Side-chain requirements of a nanobody directed at CyaY

A binder to the iron-sulfur cluster assembly protein CyaY from Myxococcia faced a mixed chemical problem at this site. The surface, formed largely by β-strands, placed an exposed tryptophan and small nonpolar residues among amides, histidines and charges. Covering the former meant finding partners for any polar groups buried along with them.

Target sequence: MAASKYRERARQTMTAIVSAFDDVDADDVDVEEAGDVIHLRFRGGSRCVINTQSPVEQIWLAGEGRGWHFSYDETHGKWVSDKDSDEELFAVIARITKNAVSIDLTF

Starting nanobody sequence: QVQLQESGGGLVQAGGSLRLSCVASGRTFRIDEMVWFRQAPGKERKFVAAIEDGGTRYAESVKGRFTISRDNAKNTVHLQMNSLKPEDTAVYYCHSLIFELAEQYWGKGTQVTVSS

This is the structural model for those sequences.
């Protein structure tokens, strides 16, 4: 049953990420969603990719020359990095976006 | 452009060995993370093994039998599969995340068939 819970939770999370850019000008951030992958392309040329990784029940992210693997923390209700539990998925996306185009995202 | 190509699959008797390779081609990049997944007919894709600078990881079902390694000079990752079992029968896919490109890549897969 964990796989079914993971799939629904990951779907909701990926939707929330795309929706966070609804009011953002496409000239600042071009958002492309294809299947289980979101590509962010920022003005200035930098990029971020976010994808689901169902076999390990994670969400993976690459950006700023780094990579993250996020697992869902049931106790705190958030996706946390498997290397640093202080790094949370939405906060990392918000930071990358702020660094790239000076936009404050809210989720 | 980066492409991943798996090789080394085939038909083998239970208890035998195979060595898979995944070669990255295109522009020369550091491979930051390489992962092997497998998918048996009618089943979901499953994690097998991964390698990155922080070390290696293995699915519990393959620990002690499979070894992942990499040769950075050749942009190649290997999966040595020993003591093969019929349940290891699957298409094996390599997957790479290249941090510099903020991009992920999948190979087309190589078939491994383990007969009883």
């Amino acid at each position: 049953m964990a796989a079914s819970k993971y799939r629904e939770r990951a779907r909701q999370t990926m939707t929330a990420i795309v929706s966070a850019f609804d009011d953002v000008d496409a000239d600042d951030v071009d958002v492309e969603e294809a299947g289980d992958v979101i590509h962010l392309r920022f003005r200035g040329g930098s990029r971020c990719v976010i994808n689901t990784q169902s076999p390990v029940e994670q969400i993976w992210l690459a950006g700023e020359g780094r990579g993250w693997h996020f697992s869902y923390d049931e106790t705190h209700g958030k996706w946390v990095s498997d290397k640093d539990s202080d790094e949370e998925l939405f906060a990392v996306i918000a930071r990358i976006t702020k660094n790239a185009v000076s936009i404050d995202l809210t989720f | 452009q980066v492409q991943l190509q798996e090789s080394g699959g085939g038909l083998v008797q239970a208890g035998g060995s195979l060595r898979l390779s995944c070669v990255a081609s295109g522009r020369t990049f550091r491979i930051d993370e390489m992962v092997w997944f497998r998918q048996a007919p009618g089943k979901e894709r499953k994690f097998v093994a991964a390698i990155e600078d922080g070390g290696t990881r293995y699915a519990e079902s393959v620990k002690g039998r499979f070894t992942i390694s990499r040769d950075n000079a050749k942009n190649t990752v290997h999966l040595q599969m020993n003591s093969l079992k019929p349940e290891d029968t699957a298409v094996y896919y390599c997957h790479s995340l290249i941090f510099e490109l903020a991009e992920q890549y999948w190979g087309k897969g190589t078939q491994v068939t383990v007969s009883s």

The effects of each substitution were inferred from modelling, so structures and outcomes alike were computed rather than measured. Residues were numbered sequentially along each chain, without an antibody numbering scheme. Each design was built on and compared with the template, the best design up to that point. Substitutions always refer to the binder.

1. The V35M variant was predicted to bind far less strongly than the template. Val35, in CDR1, had rested against target Trp60, whereas the variant could not be placed reliably on the target. The longer methionine may have been too large for the space beside the indole ring.

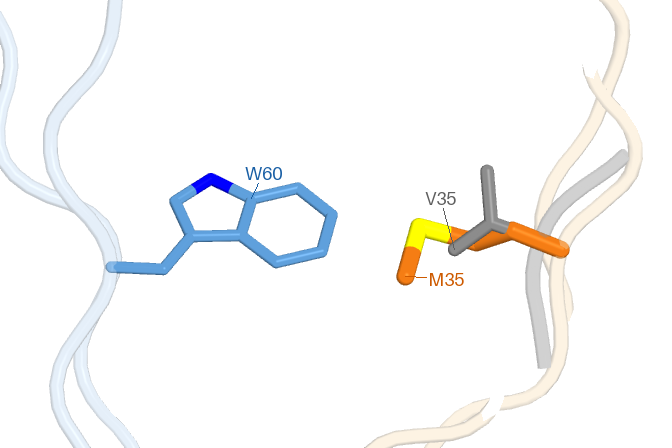
V35M beside target Trp60, with the variant laid onto the earlier design's pose, the old side chain gray, the new one orange and target residues blue. Throughout, dashed lines are the polar contacts of just the one model drawn; the discussion ignores those that don't recur across predictions.

2. F99L appeared to have essentially no effect on predicted binding. In CDR3, Phe99 had covered target Gly65, Arg66 and Gly67; leucine gave up Gly67 but reached Ala62. An aromatic ring thus seemed dispensable, and the template was retained.

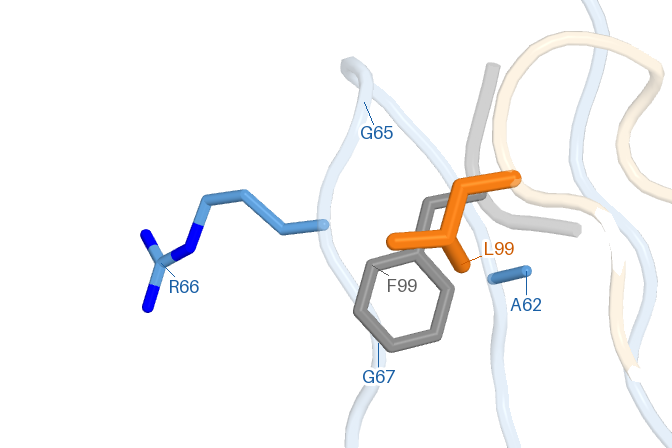
F99L with target Ala62, Gly65, Arg66 and Gly67.

3. E52K with L101Q was expected to render the binder far less potent at binding. Glu52, in CDR2, had formed a salt bridge with target Lys83, and Leu101, in CDR3, a backbone hydrogen bond with target Arg47. No dependable complex emerged. Charge reversal was the likelier cause, since glutamine retains the backbone groups, but this design could not separate the two.

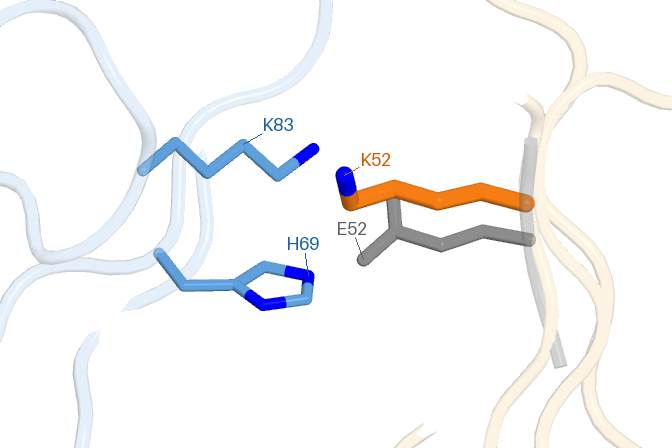
E52K with target His69 and Lys83.

4. When R57K and F99I were applied, the prediction was for weaker binding. Arg57, in CDR2, had only grazed target Trp60 and His69, while Phe99 had covered Gly65 to Gly67. The variant's position was uncertain. β-Branched isoleucine may have suited that patch less well than leucine, although the lysine could also have contributed.

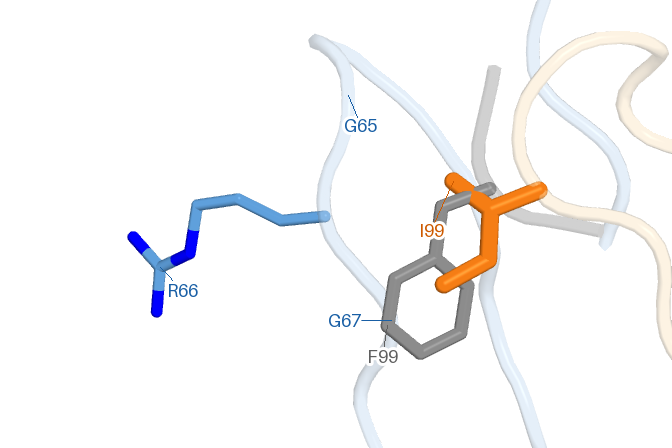
F99I with target Gly65, Arg66 and Gly67.

5. Carrying R57K and L101F, the binder was impaired in predicted binding. Arg57 had made only marginal contact, and Leu101 had bonded to target Arg47 through its backbone. With no reliable model of the complex, these contacts offered no clear explanation.

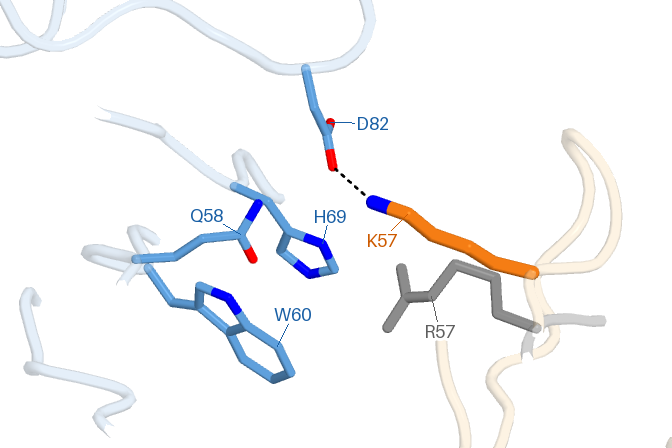
R57K with target Gln58, Trp60, His69 and Asp82.

6. The variant combining F99L and Q104A was computed to bind less strongly than the template. Gln104, in CDR3, had lain against target Asn51 and hydrogen-bonded to it, which a methyl group could not reproduce. The binding geometry was unresolved, but because F99L alone had been neutral, suspicion fell on the alanine.

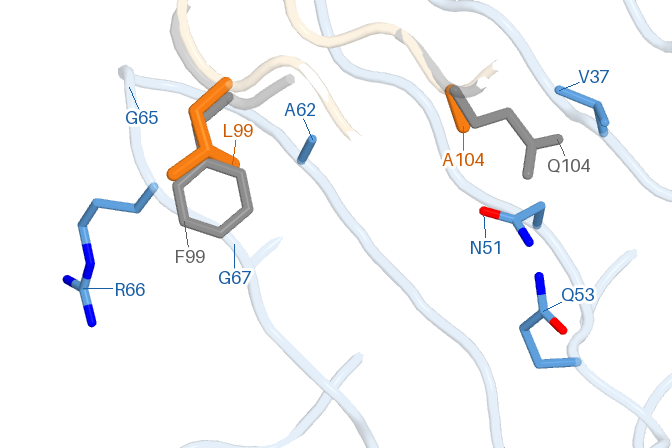
F99L and Q104A with target Val37, Asn51, Gln53, Ala62 and Gly65 to Gly67.

7. V35I appeared to impair predicted binding. Isoleucine added just one carbon to the valine adjoining target Trp60, yet no trustworthy placement was found. Together with the larger penalty for methionine, this suggested a tightly limited space.

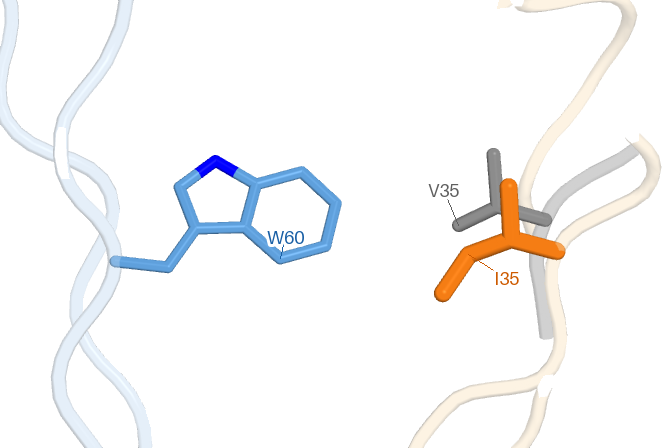
V35I beside target Trp60.

8. E52K alone was expected to make the binder far less potent at binding. It replaced the acidic partner of target Lys83 with a like charge, and the complex became ill defined. This substitution was therefore sufficient for a loss like that of design 3, plausibly through repulsion.

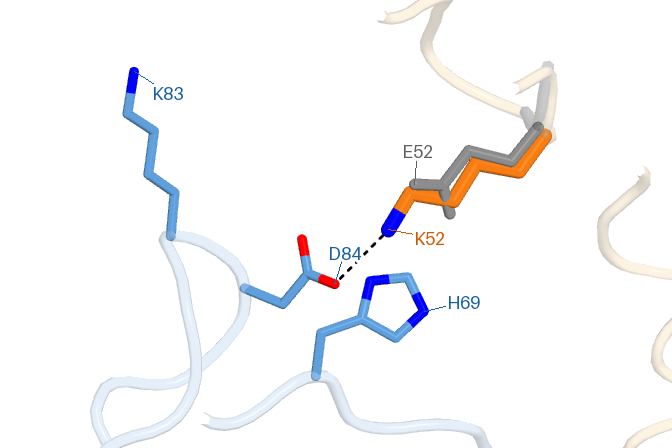
E52K with target His69, Lys83 and Asp84.

9. With Q104H applied, the modelled association weakened. Histidine can form hydrogen bonds, but its rigid ring may not have fitted where glutamine had met target Asn51. No settled pose was available to check this.

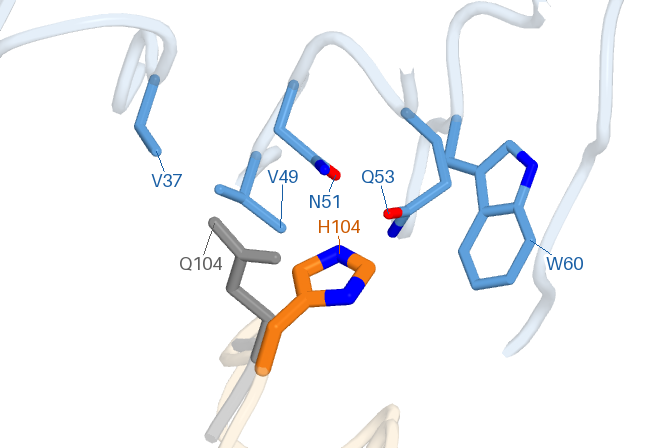
Q104H with target Val37, Val49, Asn51, Gln53 and Trp60.

10. Carrying L97M, the binder was improved in predicted binding. Leu97, in CDR3, had contacted target Trp60 and Ala62; methionine kept both and added Leu61. Its longer, unbranched chain probably followed this nonpolar stretch of strand more closely. The design became the template.

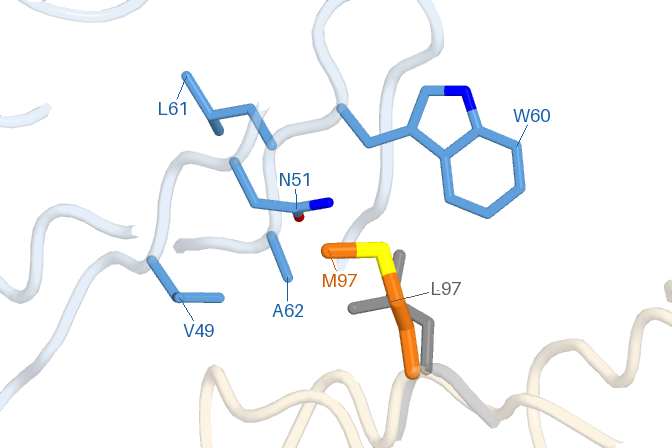
L97M with target Val49, Asn51, Trp60, Leu61 and Ala62.

11. The variant with F99W and Q104V was predicted to bind more strongly than the template. Tryptophan covered the same target residues as phenylalanine, Gly65 to Gly67, where exposed backbone could suit a broad, flat ring. Gln104 had by now only brushed target Val37 and Asn51, whereas valine made nonpolar contact with Val49. Binder Met97 and Ala102 also reached Val49, and binder His95 gained a hydrogen bond to target Gln53, which binder Phe37 ceased to contact. Neither substitution could be credited alone, and both were carried forward.

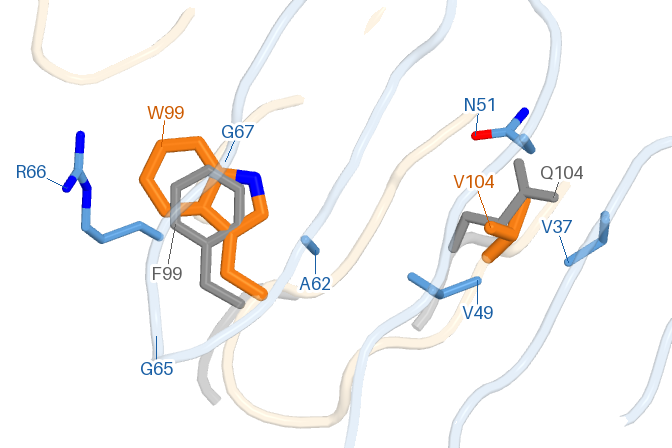
F99W and Q104V with target Val37, Val49, Asn51, Ala62 and Gly65 to Gly67.

12. E33R with R57F appeared to impair predicted binding severely. Glu33, in CDR1, had hydrogen-bonded to target His69, while Arg57 had remained peripheral to Trp60 and His69. The variant had no well-defined pose. Exchanging a hydrogen-bond acceptor for a long cationic donor may have disrupted the histidine pairing, but the phenylalanine could not be excluded.

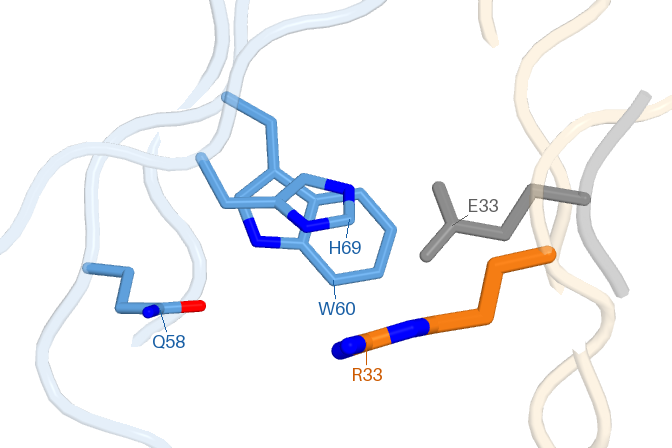
E33R with target Gln58, Trp60 and His69.

13. E52Q was expected to leave the binder less potent at binding. The salt bridge to target Lys83 dwindled to a glancing contact, and binder Trp99 lost target Gly65. New contacts of binder Glu33 with target Trp60 and binder Val104 with target Asn51 did not compensate. Since glutamine preserved the shape, and cost less than lysine had, the negative charge probably mattered.

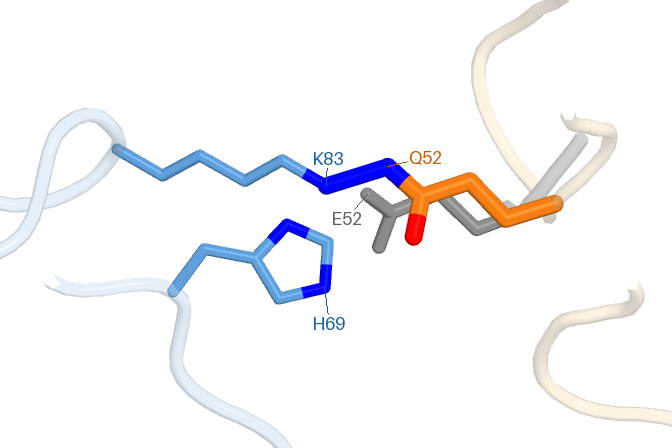
E52Q with target His69 and Lys83.

14. When E33W and A102F were applied, predicted binding weakened greatly. Tryptophan removed the carboxylate bonded to target His69, and phenylalanine replaced a small CDR3 residue nestled against target Arg47, Cys48 and Val49. Either ring might have crowded the interface, but no reliable complex was obtained to distinguish them.

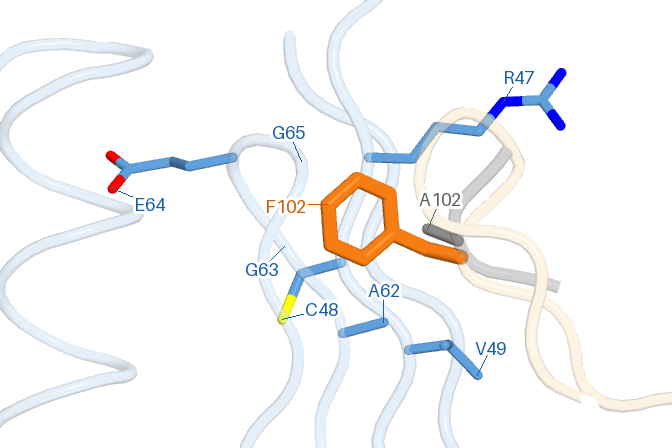
A102F, with the variant laid onto the earlier design's pose, beside target Arg47 to Val49 and Ala62 to Gly65.

15. Carrying E33D and G54T, the binder was greatly improved in predicted binding. The shorter aspartate kept the hydrogen bond to target His69 and lay against both His69 and Trp60. In CDR2, Gly54 had made no consistent contact, whereas threonine hydrogen-bonded to target Asp82 and contacted Asp82 and Lys83. Binder Glu52 exchanged its Lys83 salt bridge for packing and a hydrogen bond with target Trp60. In the framework, Phe47 shifted from target Val56 to Pro55, and Glu44 lost a salt bridge with target Arg7. Closer fit around the tryptophan and a new hold on the adjacent loop may together explain the gain; both substitutions entered the template.

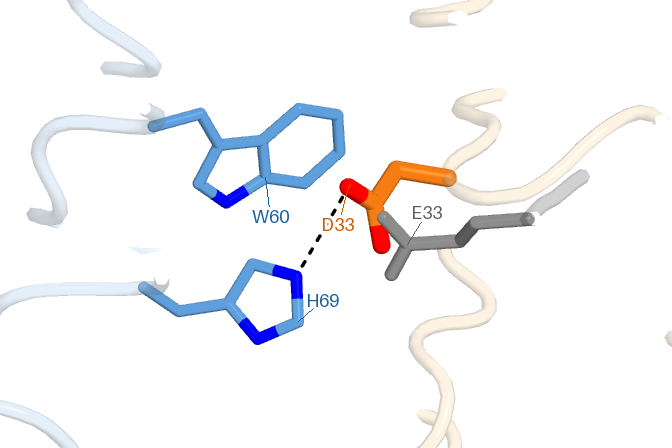
E33D with target Trp60 and His69.

16. The R57K variant was computed to bind about as strongly as the template. Arg57 now lay against target Val56; lysine kept this contact and added Pro55, including a hydrogen bond to its backbone. The extra contacts brought no evident benefit, and arginine was retained.

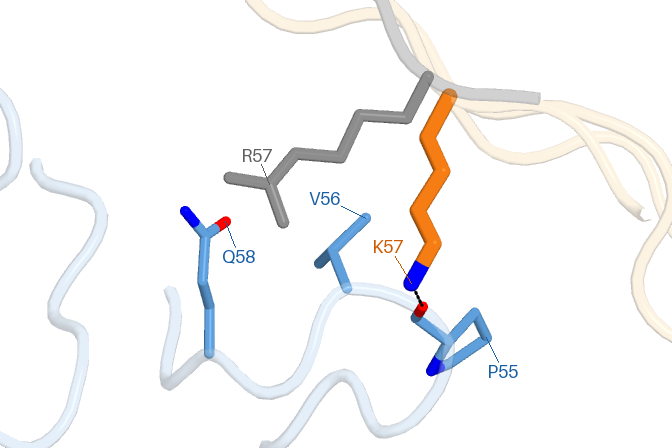
R57K with target Pro55, Val56 and Gln58.

17. F29S appeared to impair predicted binding. Neither residue at this CDR1 position made steady contact with the target, yet the hydrogen bonds from binder Glu52 to target Trp60 and from the binder's Leu101 backbone to target Arg47 disappeared. The phenylalanine may have supported the binding loops from within.

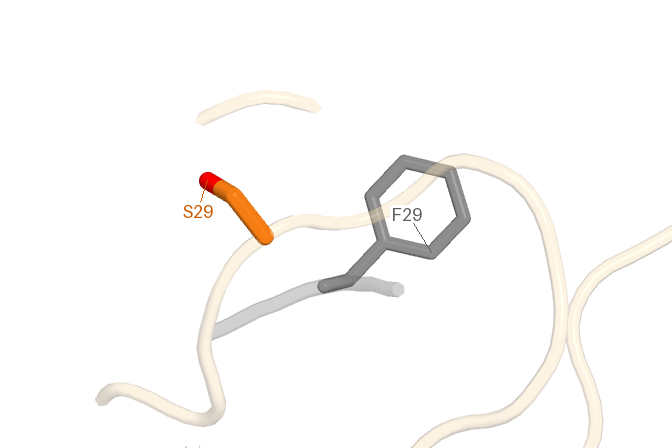
F29S, with no target residue close enough to be drawn.

The best design overall was design 15, which carried E33D, G54T, L97M, F99W and Q104V. It was predicted to bind far better than the starting nanobody, with a confidently modelled interface.

Final sequence: QVQLQESGGGLVQAGGSLRLSCVASGRTFRIDDMVWFRQAPGKERKFVAAIEDTGTRYAESVKGRFTISRDNAKNTVHLQMNSLKPEDTAVYYCHSMIWELAEVYWGKGTQVTVSS

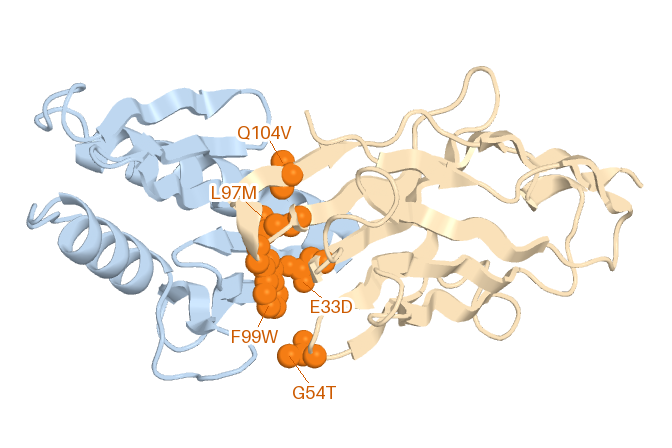
The final complex, with the target pale blue, the binder pale orange and side chains differing from the start as orange spheres.

The predictions favored a binder that enclosed target Trp60 with a compact valine at position 35, a flexible methionine at 97 and acidic residues at 33 and 52. Aspartate at 33 also engaged target His69, and threonine at 54, introduced with it, supplied a hydroxyl for target Asp82. In the final model, binder Asp53 paired with target Lys83, while Glu52 lay near the like charge of Asp82. Along CDR3, the preferred combination placed tryptophan at 99 over target Ala62, Arg66 and Gly67, alanine at 102 against Arg47 and Ala62, and valine at 104 against Val37 and Asn51. Hydrogen bonds from binder His95, the Leu101 backbone and Glu103 reached target Gln53, Arg47 and His39, respectively, and framework Phe37 and Phe47 covered target Pro55. Position 57 accepted arginine or lysine.

The predictions disfavored enlarging binder Val35, neutralizing or reversing Glu52, placing histidine at 104, and replacing Phe29 with serine. Bulky residues at 33 and 102 also seemed best avoided, although they were examined only in paired substitutions.